Student: The target is an LDH2 family malate/lactate/ureidoglycolate dehydrogenase from Streptomyces collinus.

Target sequence: MPHTVAAVDLLRFAAATTEAHGVPPEDARLLADTLVTAELWGHPSHGMLRLPWYLARIRSGATAATAAPRVVSDNGAVLVVDGQDGLGQVLADRATRLGIDRAREHGISAIAVRNSGHFGTAA

Starting minibinder: DDEDDIYFIEIFQEINEDKKEKIEKAIKTDLGIEDFEFEGDYAILTMTLKEFKKHKEGFNKVVELFYKLNGLDGDDNFIEELLKELGLDQ

The two are predicted to dock like this:
């Protein structure tokens, strides 16, 4: 009970702050879900403490607020996508959706994303 | 110059329940991903280019096992095609 209420408040805060930096609402919720999930699993160094870092990169232009991945090579089962400096968590979600569709078609697939915003790395 | 920024996902298609244990064991043993879990009936592996290069041989073994278990005619050049698309072929 108390744990669930705290998680909702953290999600709301992280998503709203991310949206305020120009990130579309769905993408902001995805980032927020990722950070809160890490917090709940006991990895605070990968949780909410990372939020200021992501927002600073968006403010500086090092990370694009709006993900605009572009397919630059398509072999059917193997694709290369230019992430155009988008948020890594958003690009990973998009790549997973694309990869599942291609694996259904080809049996197996690989989606390689270039120029992704960093994630999972501490400065 | 893009090698450190490449992030990729490998997705295996639906895996029968009775074959999941073999694939899971191979992923944990040959790729060292001890906390691997299926997402429904899909095996989804996410790694950086650096991690891919480090585990390339183990990755080959997992892909080969996947083909055998699903009765796919082994075009065993999937990894070679991936390397080619990434500009890493030798």
């Amino acid at each position: 009970m108390p744990h669930t209420v705290a998680a909702v408040d953290l999600l709301r805060f992280a998503a709203a702050t991310t949206e305020a930096h120009g990130v579309p609402p769905e993408d902001a919720r995805l980032l927020a879900d990722t950070l809160v999930t890490a917090e709940l699993w006991g990895h605070p160094s990968h949780g909410m403490l990372r939020l200021p870092w992501y927002l600073a990169r968006i403010r500086s232009g090092a990370t694009a607020a709006t993900a605009a991945p572009r397919v630059v090579s398509d072999n059917g089962a193997v694709l290369v996508v230019d992430g155009q400096d988008g948020l890594g968590q958003v690009l990973a979600d998009r790549a997973t959706r694309l990869g599942i569709d291609r694996a259904r078609e080809h049996g197996i697939s690989a989606i390689a994303v270039r120029n992704s915003g960093h994630f999972g790395t501490a400065a | 110059d893009d090698e450190d920024d490449i992030y990729f996902i490998e997705i295996f298609q639906e895996i029968n329940e009775d074959k999941k244990e073999k694939i899971e064991k191979a992923i944990k043993t040959d790729l060292g991903i001890e906390d691997f879990e299926f997402e429904g009936d899909y095996a989804i592996l996410t790694m950086t280019l650096k991690e891919f290069k480090k585990h390339k041989e183990g990755f080959n073994k997992v892909v080969e096992l996947f083909y055998k278990l699903n009765g796919l005619d082994g075009d065993d050049n999937f990894i070679e095609e991936l390397l080619k698309e990434l500009g890493l072929d030798q």

Tutor: All structures here are computed, and the binding outcomes are predictions drawn from them rather than measurements.

Student: The first mutant combines D5H, F8M and I44V. Binder D5 grazes target R114 and N115, F8 grazes I111 through V113, and I44 grazes T96 and I100. Do they help, hurt or make no difference?

Tutor: They are predicted to be neutral. M8 nestles against target L91, A92, V113 and F119, while V44 loses touch, so gains and losses may cancel. Only improvements are carried forward, so the parent sequence stays.

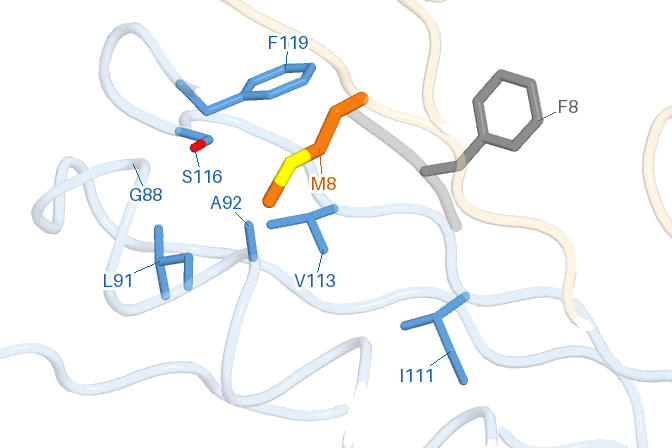
F8M near target L91, A92, V113 and F119, with the old side chain gray, the new one orange and target residues blue. Dashes in these pictures mark polar contacts in a single prediction; only those that persist from model to model count as bonds in the text.

Student: Binder I11 brushes target S109. Does I11S enhance affinity?

Tutor: No, predicted affinity is comparable. The binder repositions, and new contacts, including its F12 with target R104, may compensate for the smaller side chain.

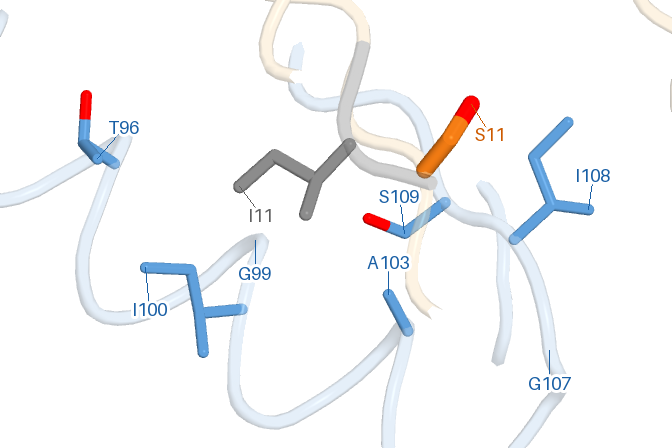
I11S with target I100, A103, G107 and S109.

Student: Would you expect D5Q, F12N and L82E to help? Binder D5 skims target R114 and N115, F12 skims A103, G107 and I108, and L82 rests on V78 and A110.

Tutor: No, they should hinder engagement. The binder moves, N12 disengages, and E82 hydrogen-bonds to target N75 but leaves A110. Losing two hydrophobic side chains is a plausible cause.

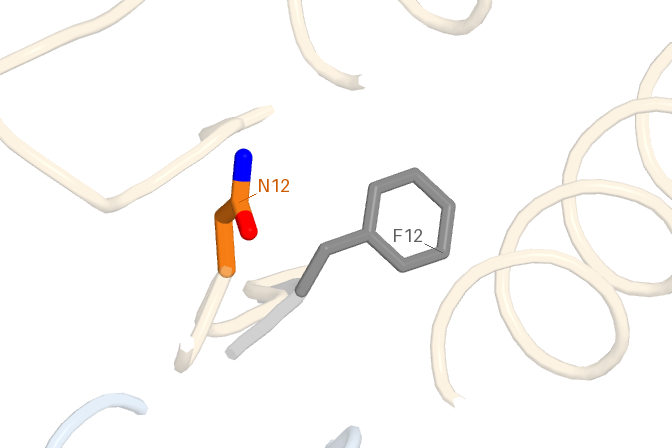
F12N, with the old binder overlaid on the new pose and no target residue close enough to draw.

Student: Binder F66, in helix 2, covers target G107 and I108. Is binding preserved with F66M?

Tutor: Yes, essentially preserved in the prediction. M66 makes no lasting contact, but binder I11 now meets target I108, perhaps making up for it.

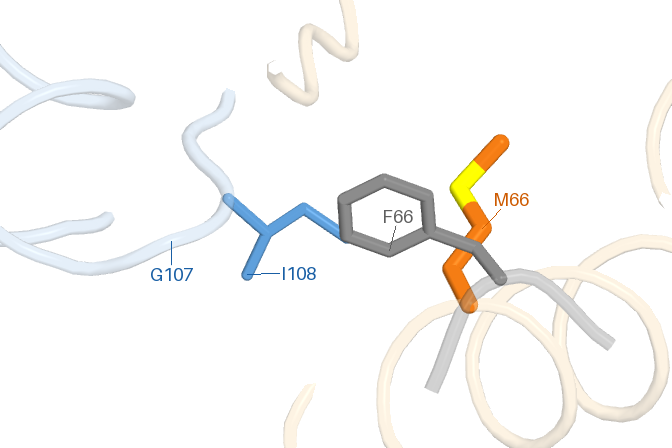
F66M with target G107 and I108.

Student: How do you rate Q13R? Binder Q13, in strand 1, only just reaches target G107.

Tutor: It is predicted to help, and joins the parent sequence. R13 lies against target A103, R104 and G107 and forms a backbone hydrogen bond with G107. Its long side chain probably anchors this end of the strand.

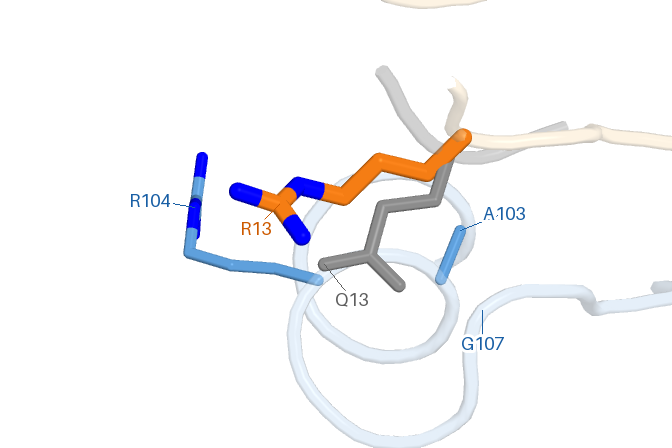
Q13R with target A103, R104 and G107.

Student: Binder D5 sits in a loop, grazing target V113 through N115. Does D5S enhance affinity?

Tutor: No, computed affinity is comparable. Serine stays just as peripheral, suggesting the charge matters little.

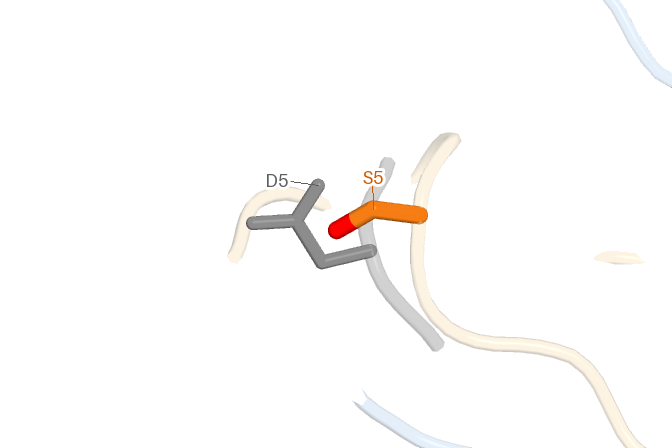
D5S, with no target residue close enough to draw.

Student: Should I9V, F78L and E85R help? Binder I9 touches target A92, A95 and T96 and pairs with the I111 backbone. In helix 3, F78 covers target V78 and I108 through A110, and E85 hydrogen-bonds to S73.

Tutor: Yes, they should help, and all three enter the parent sequence. V9 retains only the backbone pairing, L78 keeps the same partners, and R85 adds target N75. Binder L82 gains I111 and A112, so helix 3 may sit better, though no single mutation can take the credit.

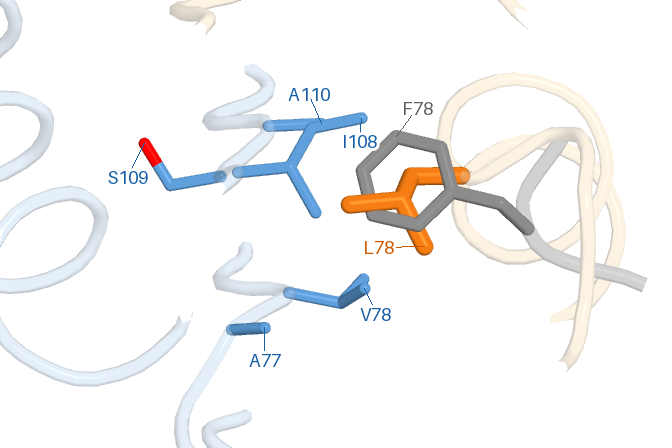
F78L with target V78, I108, S109 and A110.

Student: Is binding preserved with I11L, Y67L and E81D? Binder I11 now contacts target T96, G99, I100 and A103 and pairs with S109. Y67 touches I108, and E81 touches V78.

Tutor: No, predicted binding is reduced. L11 loses T96 and A103, L67 loses I108, and D81 trades V78 for a hydrogen bond to N75. Thinner packing is the likely cost.

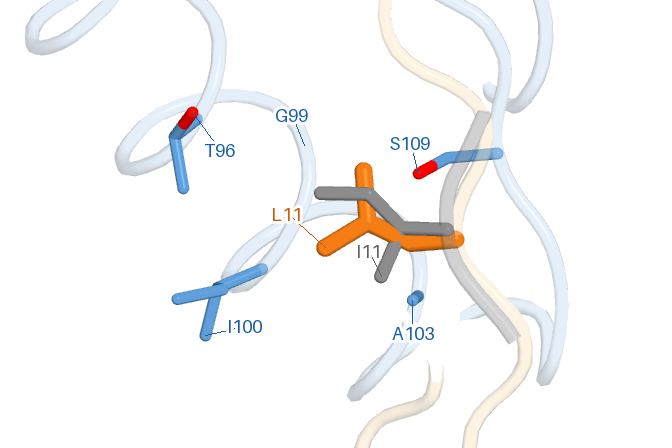
I11L with target T96, G99, I100 and A103.

Student: How do Y7E, R13Q and F66S rate? Binder Y7 lies against target A92, V113 and S116, hydrogen-bonding to the A92 and V113 backbones. R13 holds A103, R104 and G107, and F66 covers G107 and I108.

Tutor: They hurt the prediction badly. The binder shifts, E7 loses A92, Q13 touches only I108, and S66 detaches. Weakening both ends of strand 1 probably loosens it, and V9 no longer pairs with target I111.

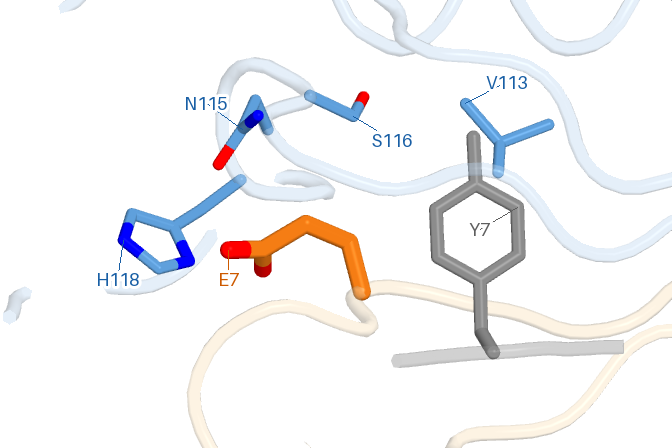
Y7E with target V113, N115 and S116, the old binder overlaid on the new pose.

Student: Binder T46, in strand 2, has no consistent target contact. Does T46K enhance affinity?

Tutor: No, predicted affinity is greatly diminished. K46 merely grazes target T96, while binder I44 loses I100 and Y42 loses its hydrogen bond to R104. The long lysine may disturb how this strand sits.

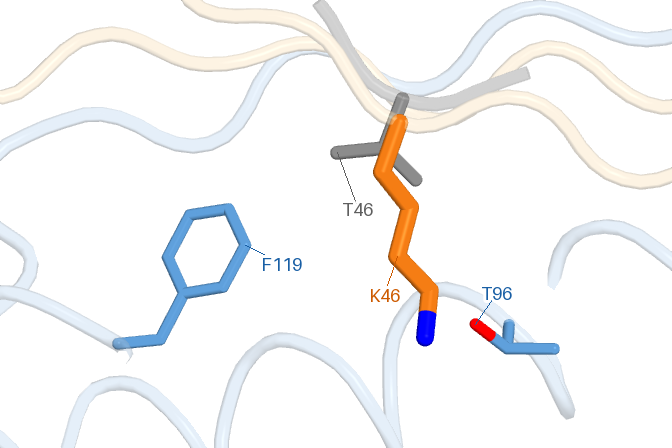
T46K with target T96 and F119.

Student: Binder I6 leans on target R114. Would you expect I6R to help?

Tutor: No, it should strongly hinder engagement. R6 gains a salt bridge with target D85 and hydrogen bonds with N115 and S116, yet binder F8, E10 and L78 all lose contacts. The new bonds may pull the strand from a better fit.

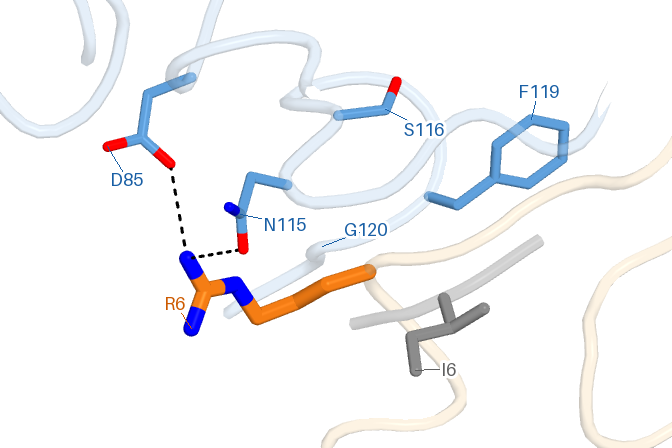
I6R with target D85, N115 and S116, the old binder overlaid on the new pose.

Student: Binder E10, F12 and F66 all touch target I108, and F66 also meets G107. Is binding preserved with E10M, F12D and F66L?

Tutor: No, modelled binding drops sharply. M10 and L66 only graze I108, D12 disengages, and the binder moves, breaking the hydrogen bonds of its Y7. Covering I108 probably helps hold the whole strand in place.

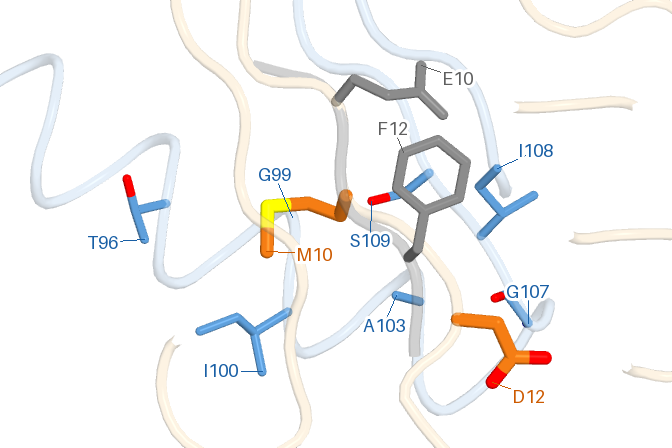
E10M and F12D with target G107, I108 and S109.

Student: How do you rate I44L, E81A and R85A? Binder I44 contacts target T96 and I100, E81 contacts V78, and R85 engages S73 and N75.

Tutor: They are predicted to hurt. L44 keeps both partners, but the alanines hardly reach the target and the S73 hydrogen bond disappears. That points toward helix 3, without isolating a cause.

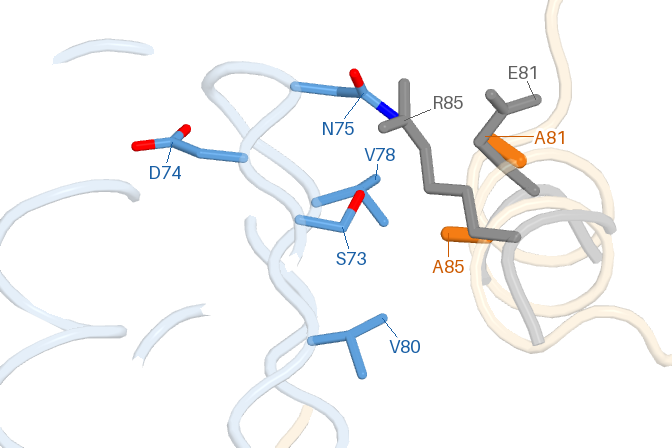
E81A and R85A with target S73, N75 and V78.

Student: Does I44Y, at that same binder position against target T96 and I100, enhance affinity?

Tutor: No, computed affinity is greatly diminished. Y44 keeps T96 but loses I100, and binder L82 leaves A110 and I111. The ring may be too bulky here.

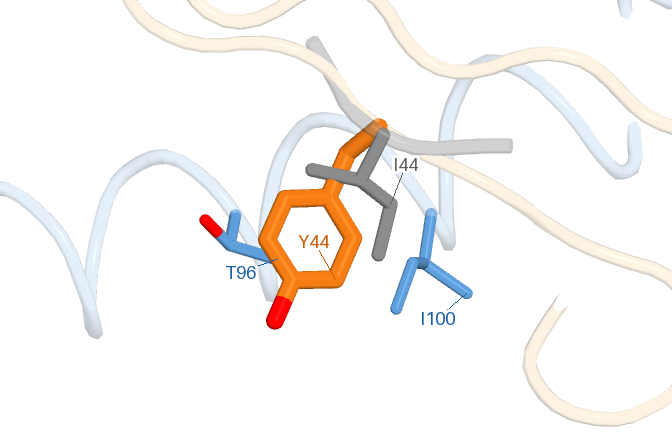
I44Y with target T96 and I100.

Student: Should E10V, I11L and Y42H help? Binder E10 touches target I108, and I11 spans T96 to A103. Y42 rests on I100 and A103 and hydrogen-bonds to R104.

Tutor: No, they should hinder engagement severely. V10 switches to A110, L11 loses A103, and H42 only skims I100, without the R104 bond. Together they likely weaken the hold on this target helix.

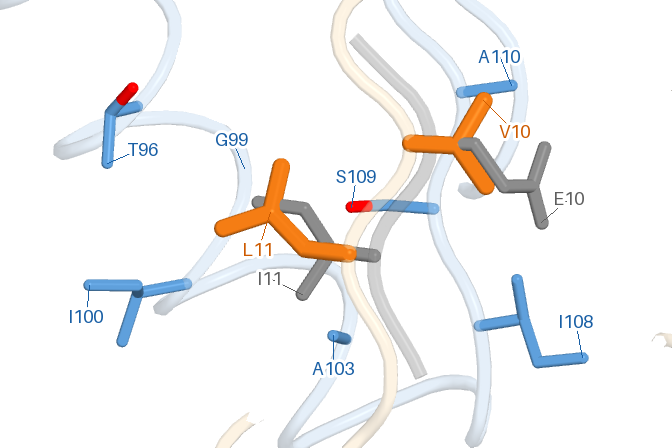
E10V and I11L with target I100, A103, I108 and A110.

Student: Binder F12 sits against target I108. Is binding preserved with F12N alone?

Tutor: No, predicted binding is reduced. N12 disengages and the binder slides, gaining a salt bridge between its D4 and target R114 but losing the hydrogen bonds of Y7. The hydrophobic ring appears to keep the strand aligned.

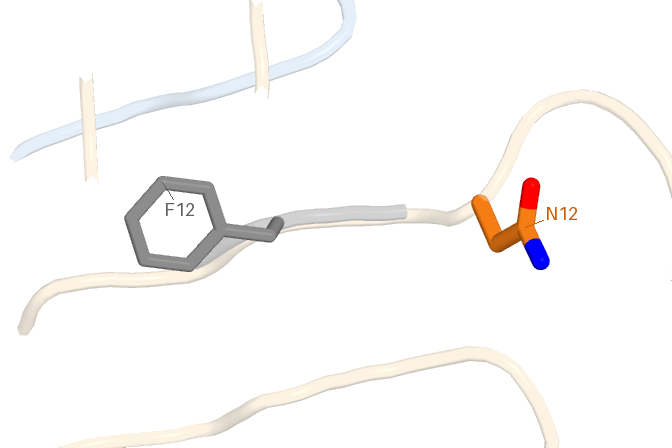
F12N, with the old binder laid over the new pose and no target residue near enough to show.

Student: How does R13W rate? Binder R13 lies along target A103 and R104 and bonds to the G107 backbone.

Tutor: It is predicted to hurt greatly. W13 touches I108 instead, and the binder shifts, separating its Y7 from target V113. A broad ring apparently cannot replace the slender, flexible arginine.

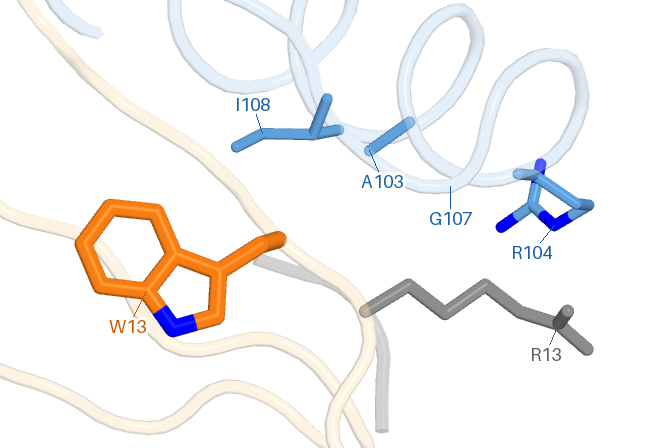
R13W with target A103, R104, G107 and I108.

Student: Do I6M, Y42W and F66L enhance affinity? Binder I6 touches target R114, Y42 engages I100, A103 and R104, and F66 covers G107 and I108.

Tutor: No, predicted affinity falls steeply. M6 leaves R114, L66 keeps only I108, and W42 retains its partners but lacks the hydrogen bond. Binder R13 loses A103 and R104, perhaps crowded out by the tryptophan.

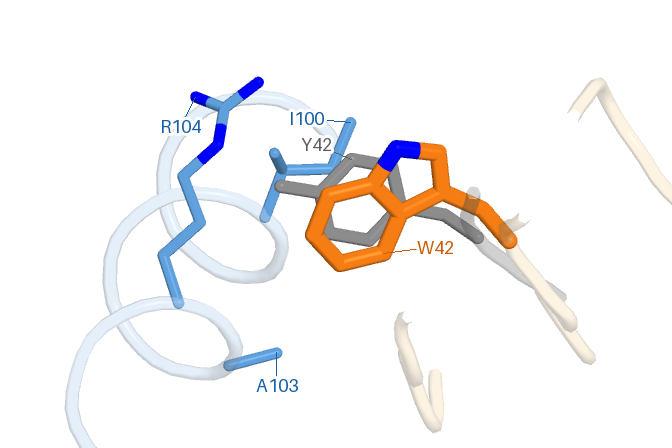
Y42W with target I100, A103 and R104.

Student: Which design comes out best overall?

Tutor: The parent sequence carrying I9V, Q13R, F78L and E85R. It is predicted to bind better than the start, with a confidently modelled interface.

Final sequence: DDEDDIYFVEIFREINEDKKEKIEKAIKTDLGIEDFEFEGDYAILTMTLKEFKKHKEGFNKVVELFYKLNGLDGDDNLIEELLKRLGLDQ

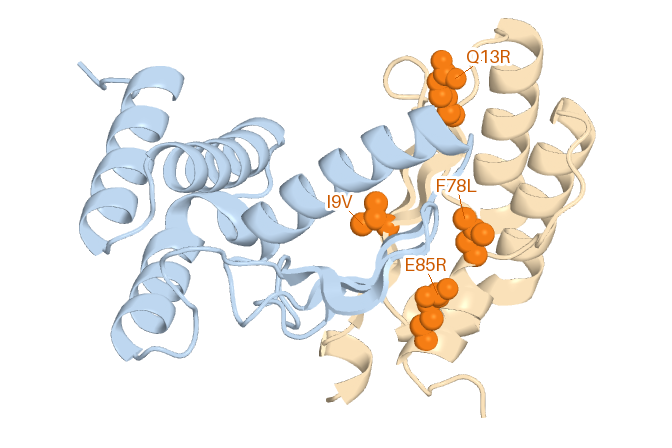
The final complex, with the target pale blue, the binder pale orange and side chains that differ from the start as orange spheres.

Student: What does this target want from a binder?

Tutor: The predictions favor a strand that pairs with the target backbone at V113, I111, S109 and G107, through binder positions 7, 9, 11 and 13. They favor tyrosine at 7, arginine at 13, and hydrophobic side chains at 6 and 12, facing target R114 and I108.

Against the target helix from T96 to R104, the best model uses isoleucines at 11 and 44 and a hydrogen-bonding tyrosine at 42. Binder F66 and Y67 help cover target I108. Helix 3 sets leucines 78, 82 and 86 on the target's sheet, with the long polar E81 and R85 at its edge. Most of those preferences rest on combined mutations and are less certain.

Position 5 appears tolerant. The predictions argue against bulky rings at 13 or 44, long positive side chains at 6 or 46, and small polar residues at 12. Even a new salt bridge can accompany weaker predicted binding when contacts along the strand are lost.